The target is a KTSC domain-containing protein from an unclassified Acidovorax: MPNAEKQTPPIPLVAVESNQIKAIGHDPDREVLVVQFTNGAAVYHYSGVTKELHQALMAAESKGIFFARHIRGLECQKFEATPQVQHLPPDDTEGGAL

The starting binder is an antibody Fv: VH: QVQLVQSGAEVKKPGSSVKVSCKASGYTYDNFLSHWVRQAPGQGLEWIGYINTVNDEIEYNQKFKDKATITADESTNTAYMELSSLRSEDTAVYYCARAYKGKYYWGQGTLVTVSS VL: DIQMTQSPSTLSASVGDRVTITCSASSSVFQLHWYQQKPGKAPKLLIYTIDKLESGVPARFSGSGSGTEFTLTISSLQPDDFATYYCHQLFSPRWTFGQGTKVEVK

Here is the predicted structure of the unmutated complex.
């Protein structure tokens, strides 16, 4: 991962049930949502995602629809997945802890 | 340090077109999300549309779908909006707004006056 | 798709007054900004993401709210604060603005 990962701890990803979204992570202090979609390996970082917005996304019945309505229009950065970056950590803590 | 500089004011005849530019400077960008907003004289703010080159999205307010064309040139960090078939009601100040690090920065505005 | 309604449309106030401007959304909004605009100038960001104060904005400005109801407060109005204020939602598929609230001298 380029510059952003060298400045902060990796954001762990948690698999979710969705046709469109494979995994979600969140850094509540930086307010960054991390999304990996089912149709690719790239990881997207969305800015301005508060703890409240992330909690609403995780509670939504359709994460794909919620994403399209409340997240998709946010500033984002695209990162190609790298083998050494821990986008998908062991499930030893809740995503919010990381 | 982030600055958005728009092209200068334009006076245009009805039926013509105009292309407004919006160049961002002050840092190197690895994403591009830009919006356009207009304000007719004495009126409020009205969203025209946006472009996001990270996910290849362009969306327009339905009112402007056949009026405005939004493009971007990532190599020059410049957004463009072209207005076609200009009419007097298209007279307004046109603003660009650009996302950077979770905030939107606004250009100074470009007055487009359509008169015969 | 989301409609934003500001209240009031015009507000007459004196220096020193506490000013409250309300913005109502037609459905839940998670991200909302407040802007100040003076004649002939671009909108200036005051509050982003509901309650976060933009750098260089005086502490007398604050934002609050959630769901469909949001408030901009000026705790003690100053002469520089006579302007028009807009709420702005960013996170539905489309941007929408409130119609504006003009704060003017009583």
């Amino acid at each position: 991962m380029p510059n952003a990962e060298k400045q902060t701890p990796p954001i762990p990803l948690v698999a979710v049930e969705s046709n469109q979204i494979k995994a979600i992570g969140h850094d509540p202090d930086r307010e960054v949502l991390v999304v990996q979609f089912t149709n690719g390996a790239a990881v997207y970082h969305y800015s301005g995602v508060t703890k409240e917005l992330h909690q609403a996304l995780m509670a939504a019945e359709s994460k794909g629809i919620f994403f399209a309505r409340h997240i998709r229009g946010l500033e984002c950065q695209k990162f190609e997945a790298t083998p050494q970056v821990q986008h998908l950590p062991p499930d030893d803590t809740e995503g919010g802890a990381l | 340090q982030v600055q958005l500089v728009q092209s200068g004011a334009e006076v245009k005849k009805p039926g013509s077109s105009v292309k407004v530019s919006c160049k961002a400077s002050g840092y190197t960008y690895d994403n591009f999300l830009s919006h356009w907003v207009r304000q007719a004289p004495g009126q409020g703010l009205e969203w025209i549309g946006y472009i996001n080159t990270v996910n290849d999205e362009i969306e327009y307010n339905q009112k402007f779908k056949d009026k405005a064309t939004i493009t971007a040139d990532e190599s020059t960090n410049t957004a463009y909006m072209e207005l076609s078939s200009l009419r007097s009601e298209d007279t307004a100040v046109y603003y660009c707004a650009r996302a950077y690090k979770g905030k939107y920065y606004w250009g100074q505005g470009t007055l487009v006056t359509v008169s015969s | 798709d989301i409609q934003m309604t500001q209240s009031p449309s015009t507000l007459s106030a004196s220096v020193g007054d506490r000013v409250t401007i309300t913005c109502s959304a037609s459905s839940s909004v998670f991200q909302l900004h407040w802007y100040q605009q003076k004649p002939g100038k671009a909108p200036k960001l005051l509050i982003y993401t509901i309650d976060k104060l933009e750098s260089g904005v005086p502490a007398r400005f604050s934002g609050s709210g959630s769901g469909t109801e949001f408030t901009l407060t000026i705790s003690s109005l100053q002469p520089d604060d006579f302007a028009t204020y807009y709420c702005h939602q960013l996170f539905s598929p489309r941007w929408t603005f409130g119609q504006g609230t003009k704060v003017e001298v009583k």

The site centres on the target's R72–E75 loop, flanked by helical residues L53, A56, F66, R69 and H70 and the C76–K78 strand. HC and LC mark the binder's heavy and light chains, each numbered sequentially; residues without a chain label are the target's. All structures and outcomes here are computed, with predicted interface scores standing in for measured affinities.

## Mutant 1

HC Y50 grazes R72 and G73, and the HC G102 backbone hydrogen-bonds to E75. What does HC Y50F/G102S do?

Prediction: It is inferior by the score, so the starting design stays. The serine keeps the backbone bond, HC F50 skims only R72, and LC P93 gains packing on R72. These small changes do not explain the decline.

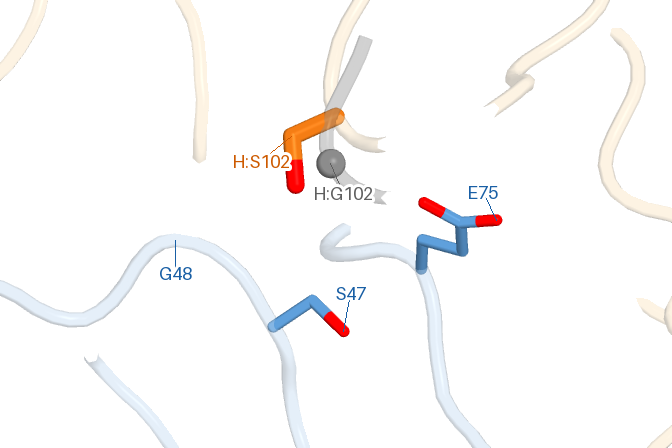
HC G102S near target S47, G48 and E75, with the old residue gray, the new one orange and the target's residues blue. Only one of the repeated predictions is pictured each time, with dashes for its possible hydrogen bonds; the text goes by what most predictions agree on, which may be fewer bonds.

## Mutant 2

LC F30 lies against L53, A56, F66 and H70. How does LC F30I compare?

Prediction: It scores about the same and is not kept. Isoleucine reaches only F66 and H70. LC Q31 picks up L53 and moves its hydrogen bond from the backbone of G48 to that of H70, while LC K52 loses its salt bridge with E31. Gains and losses may cancel.

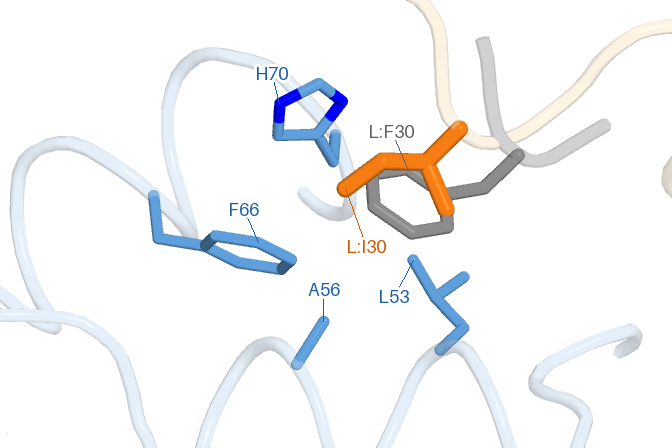
LC F30I beside target L53, A56, F66 and H70.

## Mutant 3

HC L33 rests on E75, and LC F91 on H70 and L74. What follows from HC L33N with LC F91Y?

Prediction: The mutant is predicted to bind more tightly and becomes the running best. HC N33 still meets E75 and hydrogen-bonds to the G73 backbone. LC Y91 hydrogen-bonds to R69 and packs against R69 and H70. Together these polar contacts may outweigh the bonds lost from HC D30 to Q77 and HC N31 to E75.

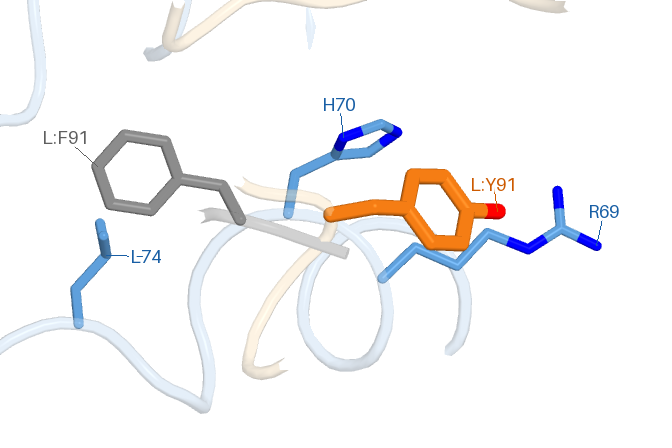
LC F91Y with target R69, H70 and L74.

## Mutant 4

In CDR-L3, LC L90 brushes L74, and LC P93 brushes R72 and G73. How does LC L90D/P93A fare?

Prediction: It is far inferior by the score and is dropped. No reliable pose emerges. A charge beside hydrophobic L74 may be costly, though the proline changes too.

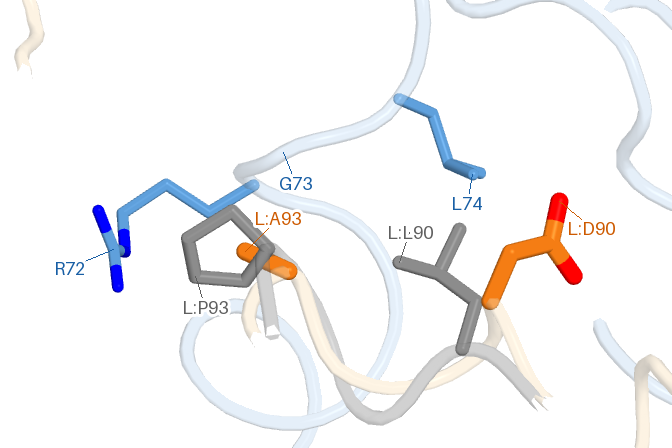
LC L90D/P93A laid onto the earlier pose, near target R72, G73 and L74.

## Mutant 5

In CDR-H3, HC Y100 lightly touches E75, as HC Y104 does G73 and L74. What is the effect of HC Y100F/Y104A?

Prediction: It is expected to reduce affinity and is set aside. HC F100 packs against E75, but HC A104 makes no steady contact, and HC N33 loses its bond to G73. The large ring of HC Y104 may support neighbouring binder residues.

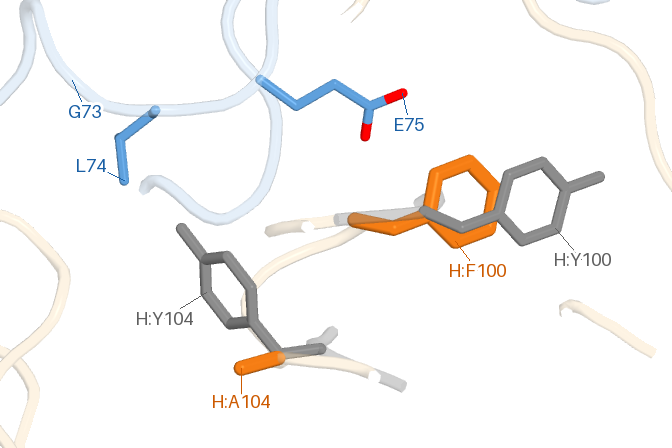
HC Y100F/Y104A alongside target G73, L74 and E75.

## Mutant 6

LC Q31 hydrogen-bonds to the G48 backbone. What happens with LC Q31P?

Prediction: This mutant is predicted to bind much more weakly and is discarded. Its placement on the target is uncertain. Proline cannot supply glutamine's hydrogen bond and may also distort CDR-L1.

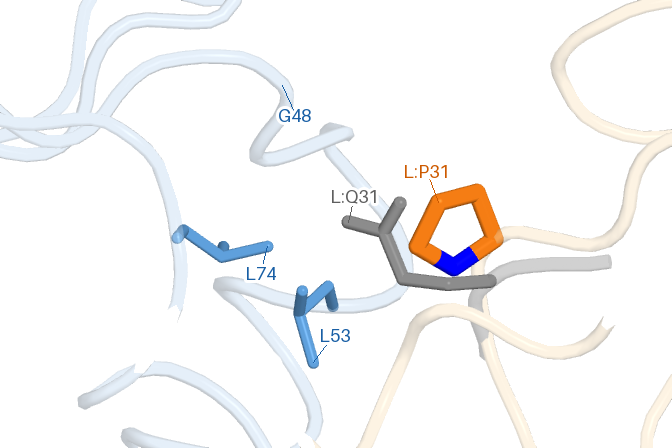
LC Q31P laid onto the earlier pose, near target G48, L53 and L74.

## Mutant 7

HC A99 sits against E75, while LC P93 skims R72 and G73. Where does HC A99H with LC P93Q rank?

Prediction: By the score it is far inferior, and the running best stands. Histidine contacts L74 and E75 and bonds to the E75 backbone, and glutamine meets R72. However, HC Y50 loses its packing on G73, and LC S92 on H70 and I71. The larger side chains may displace their neighbours.

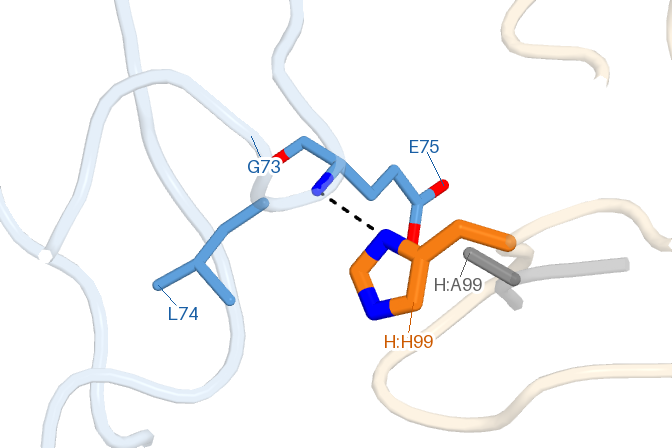
HC A99H next to target G73, L74 and E75.

## Mutant 8

HC N33 bonds to the G73 backbone and touches E75, which the HC G102 backbone hydrogen-bonds. What does HC N33L/G102E do?

Prediction: The pair is expected to reduce affinity sharply and is not kept. There is no dependable pose. Leucine cannot make asparagine's hydrogen bond, and the glutamate may be crowded, or repelled by E31 and E75.

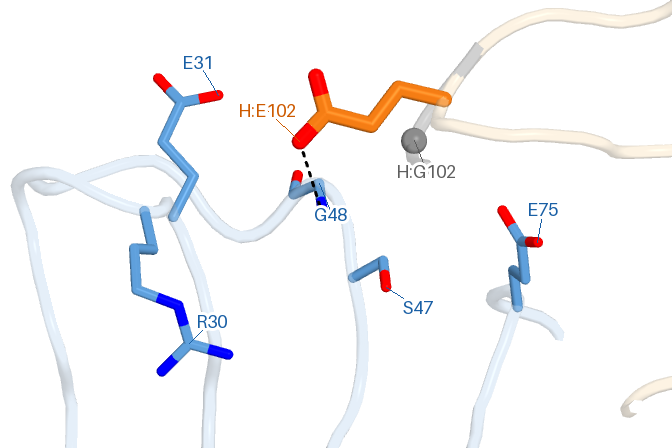
HC G102E among target R30, E31, S47, G48 and E75.

## Mutant 9

HC V54, in CDR-H2, packs against C76. How does HC V54A fare?

Prediction: It is expected to enhance affinity and becomes the running best. Alanine still touches C76, while HC Y27 and the HC N31 backbone gain hydrogen bonds to Q77. HC N31 also bonds to the K78 backbone. The smaller side chain probably lets CDR-H1 settle against this strand.

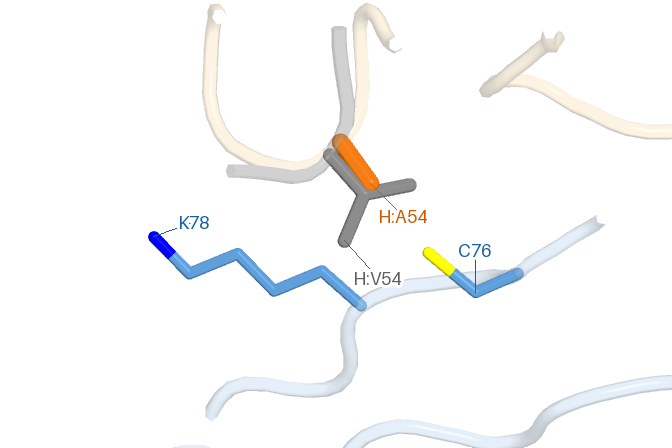
HC V54A near target C76 and K78, with the old binder laid onto the new pose.

## Mutant 10

HC N31 bonds to Q77 and K78, HC Y100 grazes E75, and LC Y91 engages R69 and H70. What comes of HC N31Q/Y100L with LC Y91P?

Prediction: The score is essentially unchanged, so the running best stays. Glutamine preserves the strand bonds, leucine still grazes E75, and proline only brushes R69. The contacts of LC Y91 thus seem dispensable in this combination.

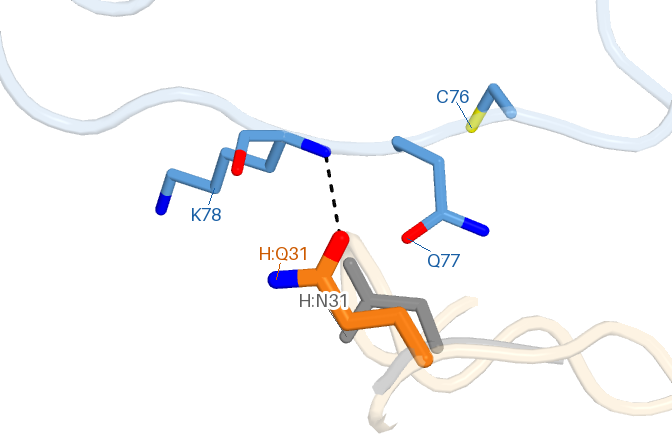
HC N31Q beside target C76, Q77 and K78.

## Mutant 11

HC N31 bonds to Q77 and K78, HC N52 skims R72 and C76, and LC L90 now rests on L74. How does HC N31P/N52L with LC L90S compare?

Prediction: It is predicted to bind far more weakly and is dropped. The pose shifts: HC L52 packs against R72, but HC P31 merely grazes C76 and LC S90 has no stable contact. Losing both the strand bonds and the L74 packing is a plausible cause.

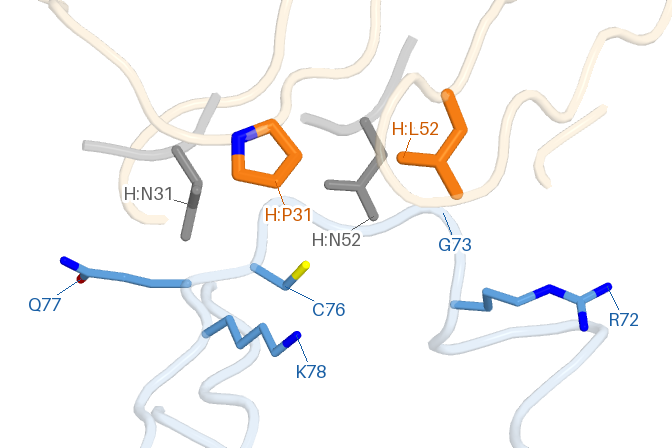
HC N31P/N52L with target R72, G73 and C76–K78.

## Mutant 12

HC E57 forms a salt bridge with R72, and HC G102 now lightly touches S47, G48 and E75. What is the effect of HC E57T/G102L?

Prediction: A large reduction in affinity is expected, and neither mutation is kept. The complex cannot be modelled reliably. Threonine lacks the charge for the bridge, and leucine may not fit where glycine does.

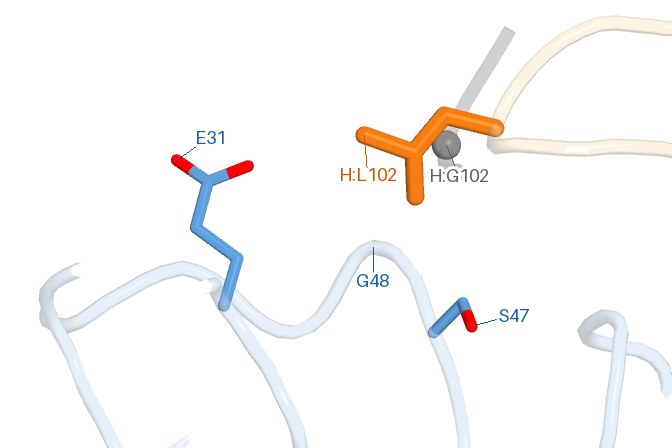
HC G102L near target E31, S47 and G48.

## Mutant 13

HC E57 pairs with R72, and LC F30 covers L53, A56, F66 and H70. What happens with HC E57N and LC F30G?

Prediction: The mutant is far inferior by the score and is discarded. No trustworthy pose is found. Removing a charge pair and a hydrophobic contact together probably costs too much, though their shares are unknown.

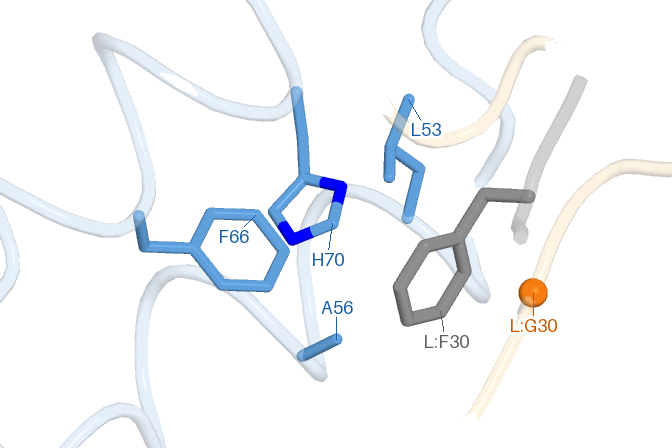
LC F30G facing target L53, A56, F66 and H70.

## Mutant 14

LC F30 covers the same helical patch. LC S92 packs against R69 and H70 and bonds to the backbones of R69, R72 and G73, while LC P93 rests on R72. Where does LC F30Y/S92I/P93A rank?

Prediction: Superior by the score, it becomes the running best. Tyrosine keeps the whole patch, isoleucine retains the packing and backbone bond with R69, and alanine still meets R72. The serine's other contacts disappear, as does the bond from LC Y91 to R69. The contacts do not explain the gain or single out a mutation.

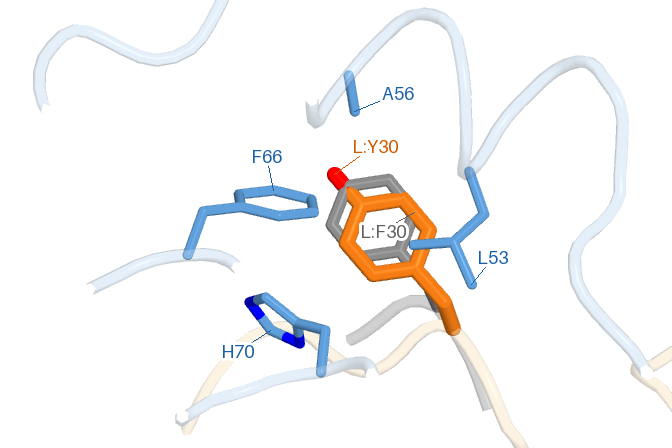
LC F30Y against target L53, A56, F66 and H70.

## Mutant 15

HC A99 touches E75, and LC Y30 spans L53, A56, F66 and H70. What follows from HC A99N with LC Y30W?

Prediction: It is predicted to bind much more weakly and is not kept. Its pose is uncertain. Both side chains grow, so either may overfill its space.

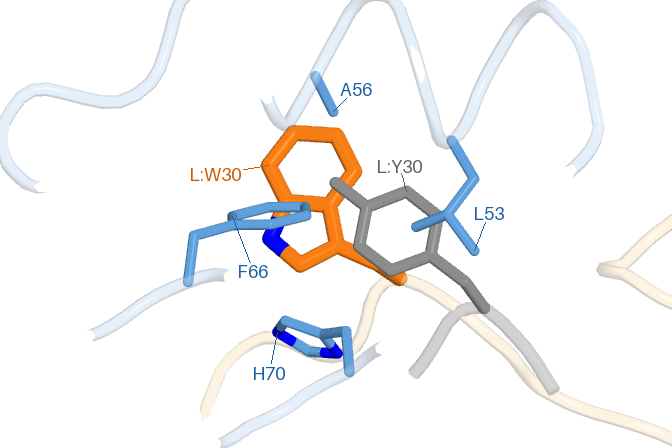
LC Y30W beside target L53, A56, F66 and H70.

## What the target wants

The overall best carries HC L33N/V54A and LC F30Y/F91Y/S92I/P93A, and is far superior to the start by the score: VH: QVQLVQSGAEVKKPGSSVKVSCKASGYTYDNFNSHWVRQAPGQGLEWIGYINTANDEIEYNQKFKDKATITADESTNTAYMELSSLRSEDTAVYYCARAYKGKYYWGQGTLVTVSS VL: DIQMTQSPSTLSASVGDRVTITCSASSSVYQLHWYQQKPGKAPKLLIYTIDKLESGVPARFSGSGSGTEFTLTISSLQPDDFATYYCHQLYIARWTFGQGTKVEVK

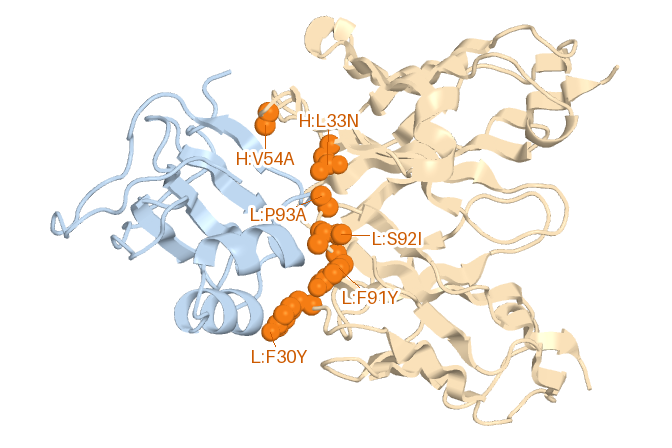
The final complex, with the target pale blue, the binder pale orange and side chains that differ from the start as orange spheres.

The predictions favor hydrogen bonds to the target's backbone: HC N33 to G73 and L74, HC N31 to K78, and LC Q31 to G48. They favor a small side chain at HC 54, beside C76. The best design also keeps acidic HC E57 and HC E59 around R72, basic LC K52 opposite E31, and hydrophobic LC L90 on L74. The helical patch suits tyrosine or phenylalanine at LC 30 and tolerates isoleucine, while LC 91–93 accept varied side chains along R69–R72.

The predictions argue most directly against proline at LC 31. They also disfavor enlarging HC A99 or HC G102, neutralizing HC E57, making LC L90 polar and trimming HC Y104, although these cautions come only from mutants with several mutations at once.